A nanobody against the Pasteuria anti-sigma F factor antagonist

An arginine juts from a helix of the Pasteuria anti-sigma F factor antagonist, placing a positive charge just one turn from a greasy leucine. This is where our nanobody is modelled to sit. Every structure and binding verdict here comes from computation rather than experiment.

Target: MSLQFQMCVLQHVLVVRLSGELDHHTGKKLREVVDDALAKGEISDVVFNMEELTFMDSSGLGVMLGRYRRITKNGGRLIFCSVQPAILRLMEMVGLCKLATLYDSERIAVASCEVAS

Starting nanobody: EVQLVESGGRLVRTGGSLRLSCAASGYTFGLYIAGWFRQAPGKEREVVAAIDLNNGAAWYADSVKGRFTISRDNAKNTVYLQMNSLKPEDTAVYYCARGPLHDLGDLPESDFDYWGQGTQVTVSS

Predicted starting complex, target first:
Amino acid sequence: MSLQFQMCVLQHVLVVRLSGELDHHTGKKLREVVDDALAKGEISDVVFNMEELTFMDSSGLGVMLGRYRRITKNGGRLIFCSVQPAILRLMEMVGLCKLATLYDSERIAVASCEVAS
Amino acid sequence: EVQLVESGGRLVRTGGSLRLSCAASGYTFGLYIAGWFRQAPGKEREVVAAIDLNNGAAWYADSVKGRFTISRDNAKNTVYLQMNSLKPEDTAVYYCARGPLHDLGDLPESDFDYWGQGTQVTVSS
Repeated sequence: MSLQFQMCVLQHVLVVRLSGELDHHTGKKLREVVDDALAKGEISDVVFNMEELTFMDSSGLGVMLGRYRRITKNGGRLIFCSVQPAILRLMEMVGLCKLATLYDSERIAVASCEVAS
Repeated sequence: EVQLVESGGRLVRTGGSLRLSCAASGYTFGLYIAGWFRQAPGKEREVVAAIDLNNGAAWYADSVKGRFTISRDNAKNTVYLQMNSLKPEDTAVYYCARGPLHDLGDLPESDFDYWGQGTQVTVSS
């Protein structure tokens, strides 16, 4: 299984675009990369773009829940966009949809971070 | 509501083996992680092993890697800890725990909602 990700910073928003499969093995790298980015700067919010994420298991959900906890401890928000239906079901099962906000597109998700200021 | 009951703790000699069991009763909604913790006399409780009950992925503390194996039998709602090559340093009260799905890379005991009462393991020289 493989996971690819692209990261960019738009003002104070870290955008992480995920492609492929998020499981126990690939989740370790995602944890490291996101946590390193959060440690470097003035990131307030994180947007995960899930458009090309085709698989996520319970280990992948656990990594996302851990990132939620870290981001909100620092006063920020975790936002998801473009989540495919099977993955949305998993996120609903663990209550992640009640903890984080979901949008249809990255453009809308990033715009929501500007309105909250 | 979940109730956890450990069993299998006893006195064994150094180099021996022991299997701990943790039977769960009651209903849990959602996805869960199970863990084994231990507390030696005069020490803080520490996580020893954990398992994602949904996909079977396991995590082990460095002090027990290669010697301990966590496993599950979901049909019996039971989690096991197989302990091989036991050392006097493994002497502790062992607790099983369950909590909602969370990151296997970060296992603080505050993330575990349900705890057993503990079972004593004593390893003699």

Numbering runs sequentially along each chain, not by an antibody scheme. At the start, the nanobody's CDR1 loop meets target Met93 and Val94, and CDR2 meets His24, Ser58 and Ser59. CDR3 covers target Leu61 and Leu65 and reaches Arg31, Arg67 and that jutting Arg69. Each mutant changes the current lead, meaning the best nanobody so far.

Aspartate 103 forms salt bridges with target Arg31 and Arg67. What does changing it to glutamine do to affinity?

Prediction: It lowers it. The mutant has no reliable placement, but losing a negative charge beside arginines is the likely cause.

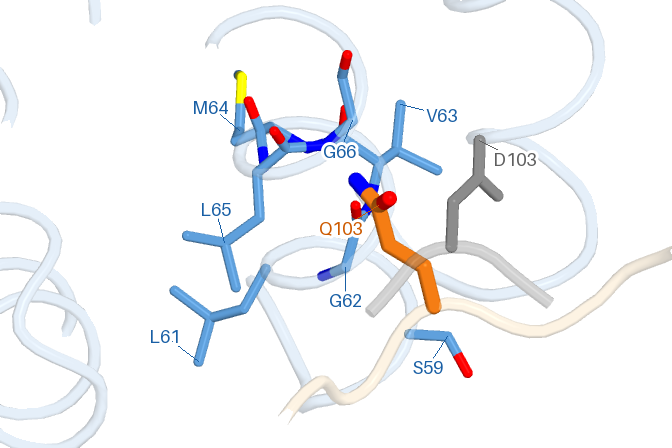
Aspartate 103 (gray) to glutamine (orange), overlaid on the earlier pose near target Gly62, Val63 and Gly66 (blue). In every panel, a dashed line is a polar contact in that particular model; the discussion ignores those that don't recur across predictions.

Asparagine 55 hydrogen-bonds to target Ser58 and Ser59. Does changing it to arginine affect binding?

Prediction: Binding seems to weaken. The docking becomes uncertain, perhaps because arginine is too long for this spot.

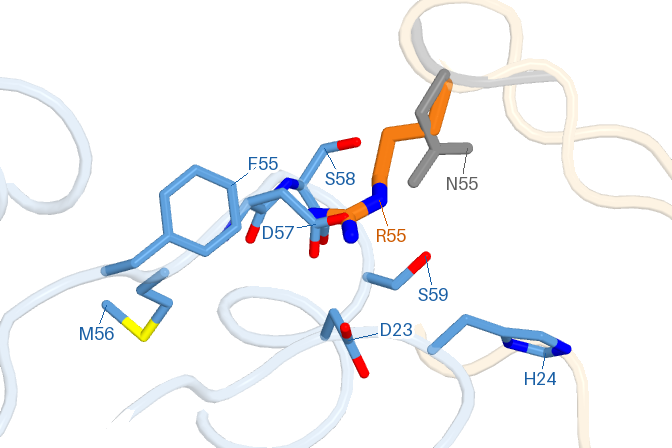
Asparagine 55 to arginine, overlaid on the earlier pose near target Asp57, Ser58 and Ser59.

Should asparagine 55 to serine, facing those same target serines, go into affinity maturation?

Prediction: Yes, it seems to boost binding, and this becomes the current lead. Ser55 keeps the bond to target Ser59, while binder Asp52 gains bonds to Ser59 and binder Asn54 to Ser58. A smaller residue may let its neighbors approach.

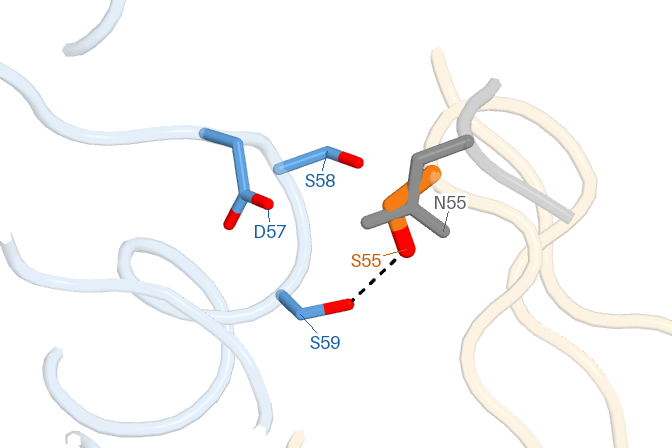
Asparagine 55 to serine, beside target Asp57, Ser58 and Ser59.

Histidine 102 grazes target Gly62 and Arg69. What does changing it to glutamine do to affinity?

Prediction: It leaves it about the same, so histidine stays. Glutamine makes equally faint contact, and a new backbone bond from binder Asp103 to target Gly62 brings no clear benefit.

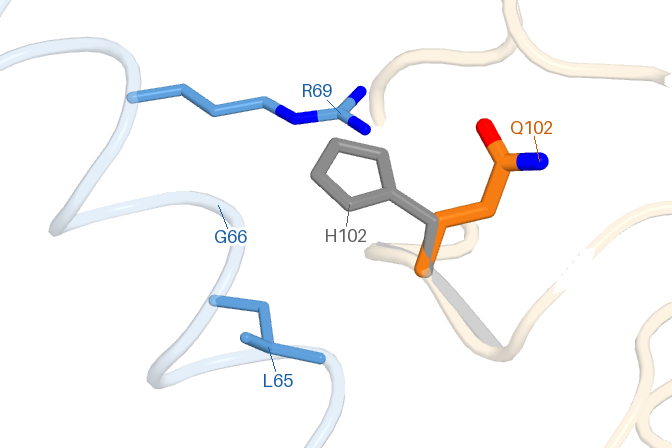
Histidine 102 to glutamine, beside target Leu65, Gly66 and Arg69.

Leucine 31 rests against target Met93, and alanine 57 against His24. Do leucine 31 to histidine and alanine 57 to asparagine affect binding?

Prediction: Binding seems to weaken greatly, and no dependable pose emerges. Both changes put polar groups at packing contacts, so either could be responsible.

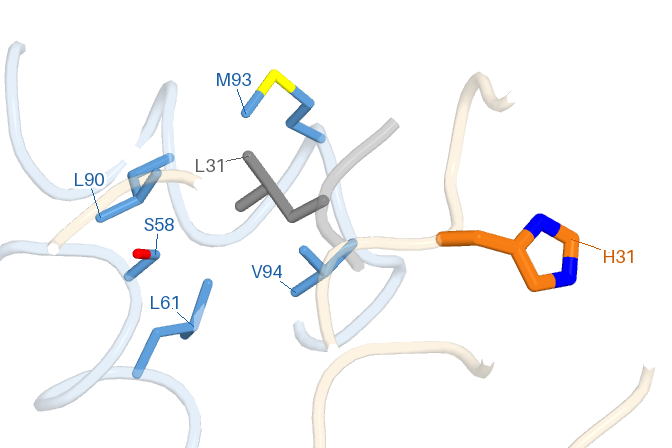
Leucine 31 to histidine, overlaid on the earlier pose near target Met93 and Val94.

Histidine 102 skims target Gly62 and Arg69, while glycine 105 just reaches Arg31. Should histidine 102 to tyrosine and glycine 105 to glutamate go forward?

Prediction: No, they seem to undermine binding severely. The nanobody docks differently, with Tyr102 packing against and hydrogen-bonding to target His24, and Glu105 finding no stable partner. The loop may need glycine's flexibility, or tyrosine may favor the other pose.

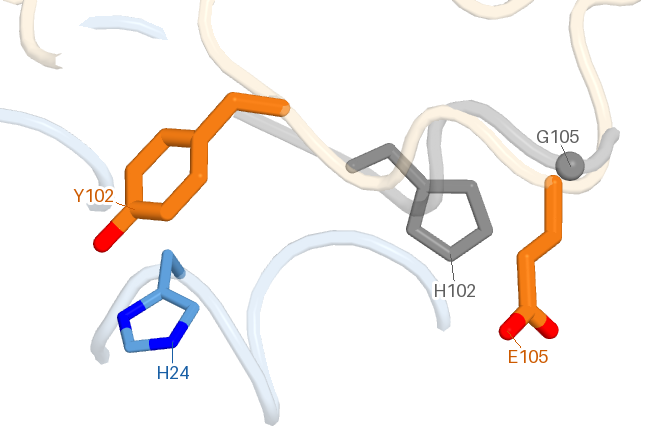
Histidine 102 to tyrosine and glycine 105 to glutamate, with target His24 and the old binder overlaid on the new pose.

Alanine 58 brushes target His24, and histidine 102 brushes Gly62 and Arg69. What does changing both to glutamine do to affinity?

Prediction: It leaves it essentially unchanged, and neither is kept. Gln58 has no lasting contact and Gln102 only grazes target Gly62, Leu65 and Arg69, so little seems gained or lost.

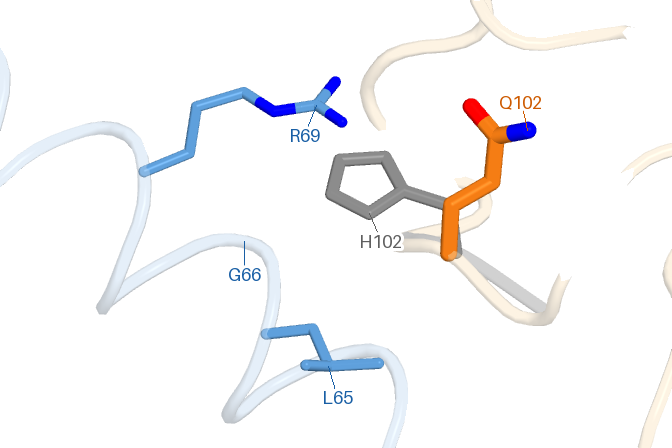
Histidine 102 to glutamine, near target Leu65, Gly66 and Arg69.

Asparagine 54 leans on and hydrogen-bonds to target Ser58, while proline 108 has no regular partner. Do asparagine 54 to serine and proline 108 to glutamate affect binding?

Prediction: Binding seems to improve, and both join the current lead. Ser54 hardly reaches Ser58, but Glu108 lies along target Arg69 and forms a salt bridge with it. Binder Asp103 also settles against target Gly62 and Val63. The new charge pair is a plausible reason, though neither change is tested alone.

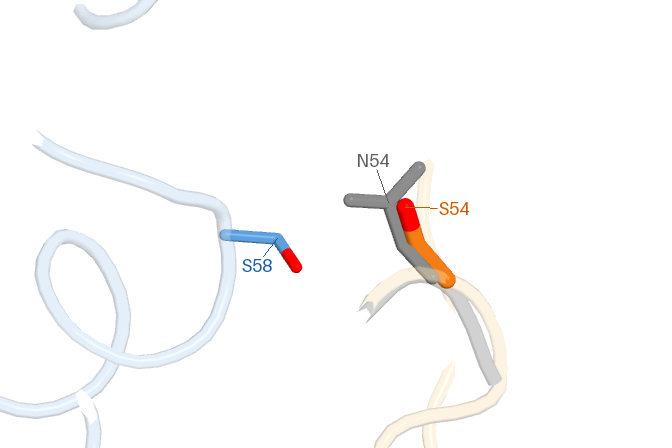
Asparagine 54 to serine, beside target Ser58.

Leucine 101 nestles among target Ser58, Leu61, Gly62 and Leu65, and glutamate 108 pairs with Arg69. Should leucine 101 to phenylalanine and glutamate 108 to tyrosine be adopted?

Prediction: No, binding seems far weaker, with no convincing placement. The phenylalanine may crowd a leucine-sized space, while tyrosine gives up the negative charge.

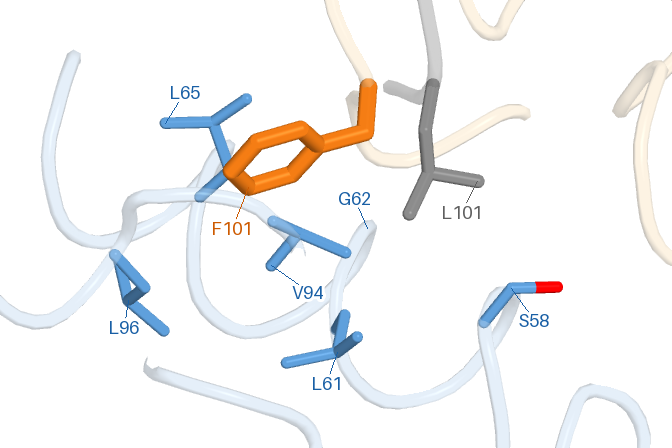
Leucine 101 to phenylalanine, among target Ser58, Leu61, Gly62 and Leu65.

Aspartate 52 hydrogen-bonds to target Ser58 and Ser59, including the latter's backbone. What does changing it to asparagine do to affinity?

Prediction: It lowers it sharply. Asn52 holds only Ser58, and binder His102 and Leu104 lose their packing on target Leu65 and His24. Asparagine swaps an acceptor oxygen for a donor group, which probably disrupts the network positioning the nanobody.

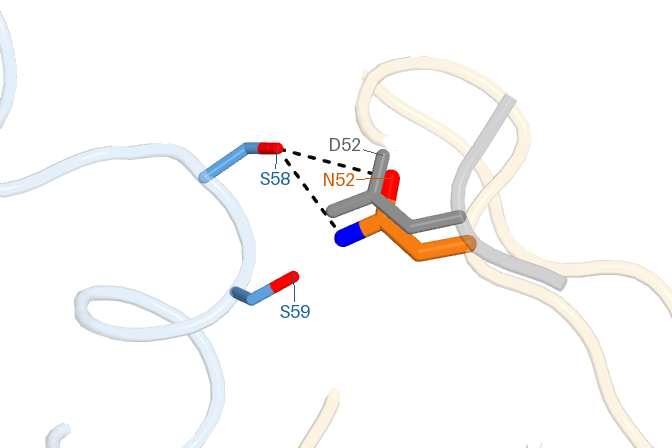
Aspartate 52 to asparagine, beside target Ser58 and Ser59.

Leucine 101 sits against target Leu61 and Leu65, and histidine 102 now packs against Leu65 and Arg69, hydrogen-bonding to the latter. Do leucine 101 to asparagine and histidine 102 to glutamate affect binding?

Prediction: Binding seems to weaken greatly. No trustworthy pose remains, possibly because polar side chains cover the target's leucines poorly.

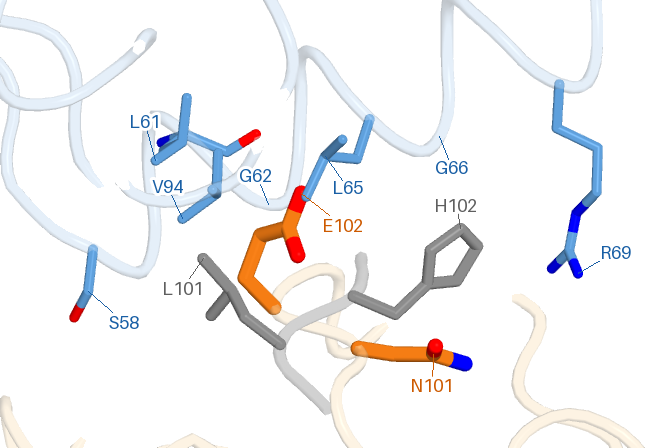
Leucine 101 to asparagine and histidine 102 to glutamate, overlaid on the earlier pose near target Leu61, Leu65 and Arg69.

Leucine 101 covers that same patch, and aspartate 111 forms a salt bridge with target Arg69. Should leucine 101 to aspartate and aspartate 111 to leucine go into maturation?

Prediction: No, they seem to damage binding badly and leave the docking unresolved. Burying a charge and removing a salt bridge could each be costly.

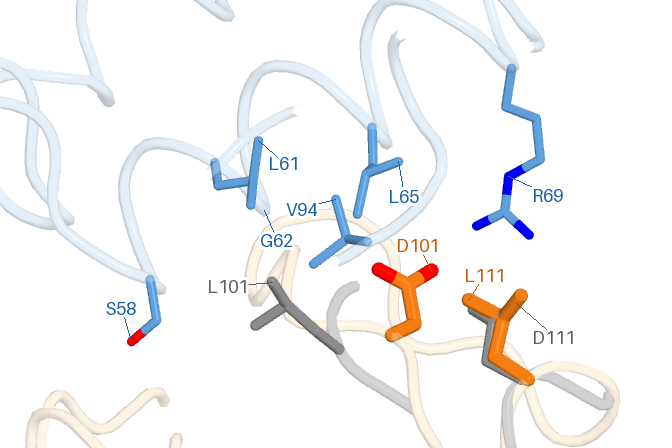
Leucine 101 to aspartate and aspartate 111 to leucine, overlaid on the earlier pose near target Leu61, Leu65 and Arg69.

Aspartate 106 pairs with target Arg67 and Arg70 and has a backbone hydrogen bond with Arg69, the partner of aspartate 111. What do aspartate 106 to glutamate and aspartate 111 to serine do to affinity?

Prediction: They lower it. Glu106 keeps its salt bridges but approaches target Asp35, Ser111 lets go of Arg69, and neighboring packing loosens. Repulsion and the lost charge pair may both contribute.

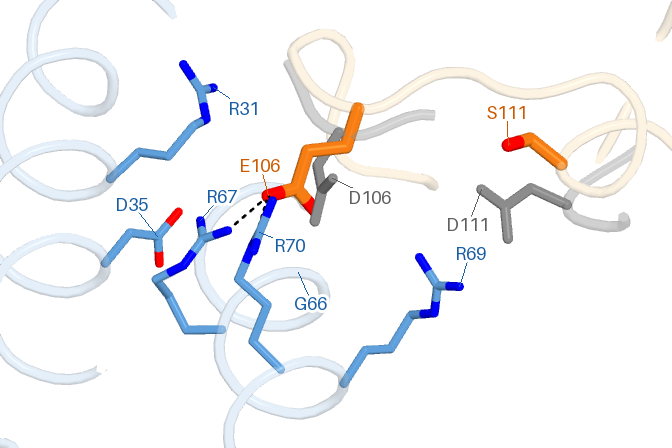
Aspartate 106 to glutamate and aspartate 111 to serine, near target Asp35, Arg67, Arg69 and Arg70.

Phenylalanine 29 makes no consistent contact, while histidine 102 meets target Leu65 and hydrogen-bonds to Arg69. Do phenylalanine 29 to aspartate and histidine 102 to phenylalanine affect binding?

Prediction: Binding seems to improve, and both enter the current lead. Phe102 gives up the hydrogen bond but spreads over target Leu65, Gly66 and Arg69. Broader nonpolar packing may help, although Asp29, still off the interface, could act indirectly.

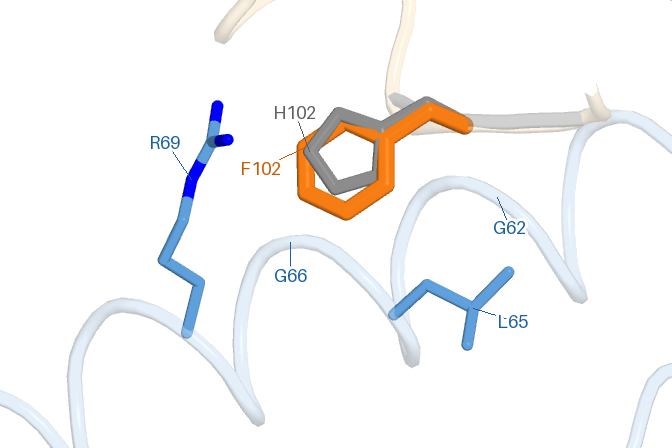
Histidine 102 to phenylalanine, beside target Gly62, Leu65, Gly66 and Arg69.

Serine 55 bonds to target Ser59, and phenylalanine 102 covers Leu65, Gly66 and Arg69. Should serine 55 to asparagine and phenylalanine 102 to glycine go forward?

Prediction: No, binding seems to suffer heavily. Gly102 only grazes target Gly62. Asn55 bonds to Ser58 and Ser59, but binder Asp52 loses Ser59 and binder Leu31 loses Met93. The missing ring and rearranged CDR2 bonds probably outweigh the contacts gained elsewhere.

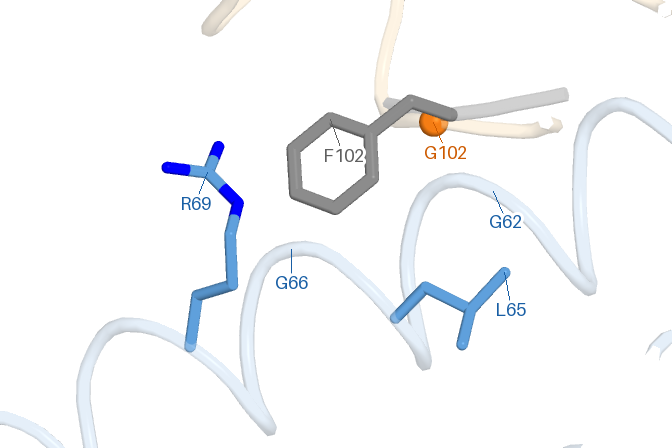
Phenylalanine 102 to glycine, beside target Gly62, Leu65, Gly66 and Arg69.

Aspartate 52 bonds to target Ser58 and Ser59, and alanine 57 rests on His24. What do aspartate 52 to tyrosine and alanine 57 to glutamine do to affinity?

Prediction: They lower it. Gln57 gains a hydrogen bond to His24 and binder Ser54 one to Ser58, but Tyr52 merely presses against the serines and binder Ser55 loses Ser59. The new bonds apparently cannot replace the aspartate's network.

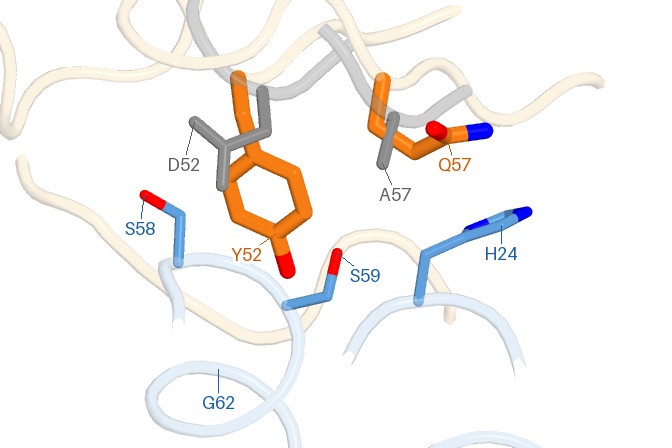
Aspartate 52 to tyrosine and alanine 57 to glutamine, near target His24, Ser58 and Ser59.

Phenylalanine 102 lies across target Leu65, Gly66 and Arg69. Does changing it to lysine affect binding?

Prediction: Binding seems to weaken sharply. Lys102 brings positive charge close to Arg69, and binder Asp106 loses its salt bridge to target Arg67. Repulsion and lost ring packing are the likely causes.

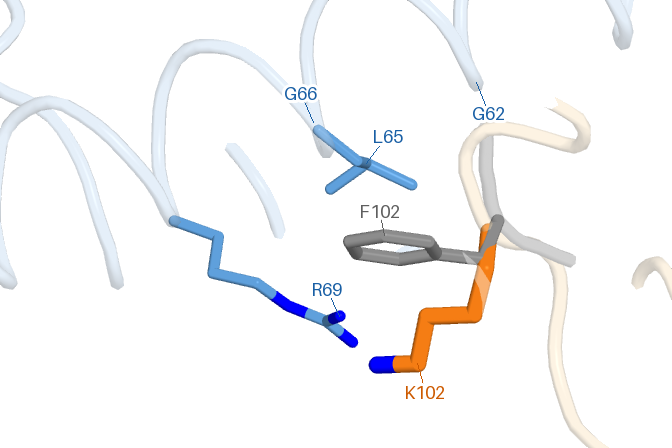
Phenylalanine 102 to lysine, beside target Gly62, Leu65, Gly66 and Arg69.

The best design carries phenylalanine 29 to aspartate, asparagines 54 and 55 to serine, histidine 102 to phenylalanine and proline 108 to glutamate. It is predicted to bind far better than the start, with a confidently modelled interface.

Final nanobody: EVQLVESGGRLVRTGGSLRLSCAASGYTDGLYIAGWFRQAPGKEREVVAAIDLSSGAAWYADSVKGRFTISRDNAKNTVYLQMNSLKPEDTAVYYCARGPLFDLGDLEESDFDYWGQGTQVTVSS

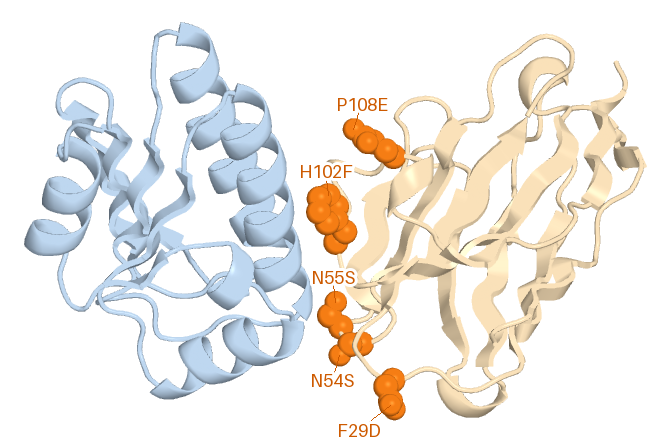
The final complex, with the target pale blue, the nanobody pale orange and the changed side chains as orange spheres.

For this target, the predictions favor a nonpolar center bordered by acids. Binder Leu101 and Phe102 cover the helix around target Leu61, Leu65 and Gly66, while binder Asp103, Asp106, Glu108 and Asp111 meet its basic Arg31, Arg67, Arg69, Arg70 and Lys73. At target Ser58 and Ser59, they favor aspartate at binder position 52 with a small serine at 55. Nonpolar Leu31, Ala57 and Leu104 complete the modelled fit against target Met93 and His24.

Single changes argue against neutralizing Asp52 or Asp103, or placing arginine at 55 or lysine at 102. The predictions also disfavor polar or bulkier replacements for Leu101 and the loss of acids at 108 or 111, though that evidence comes only from paired changes.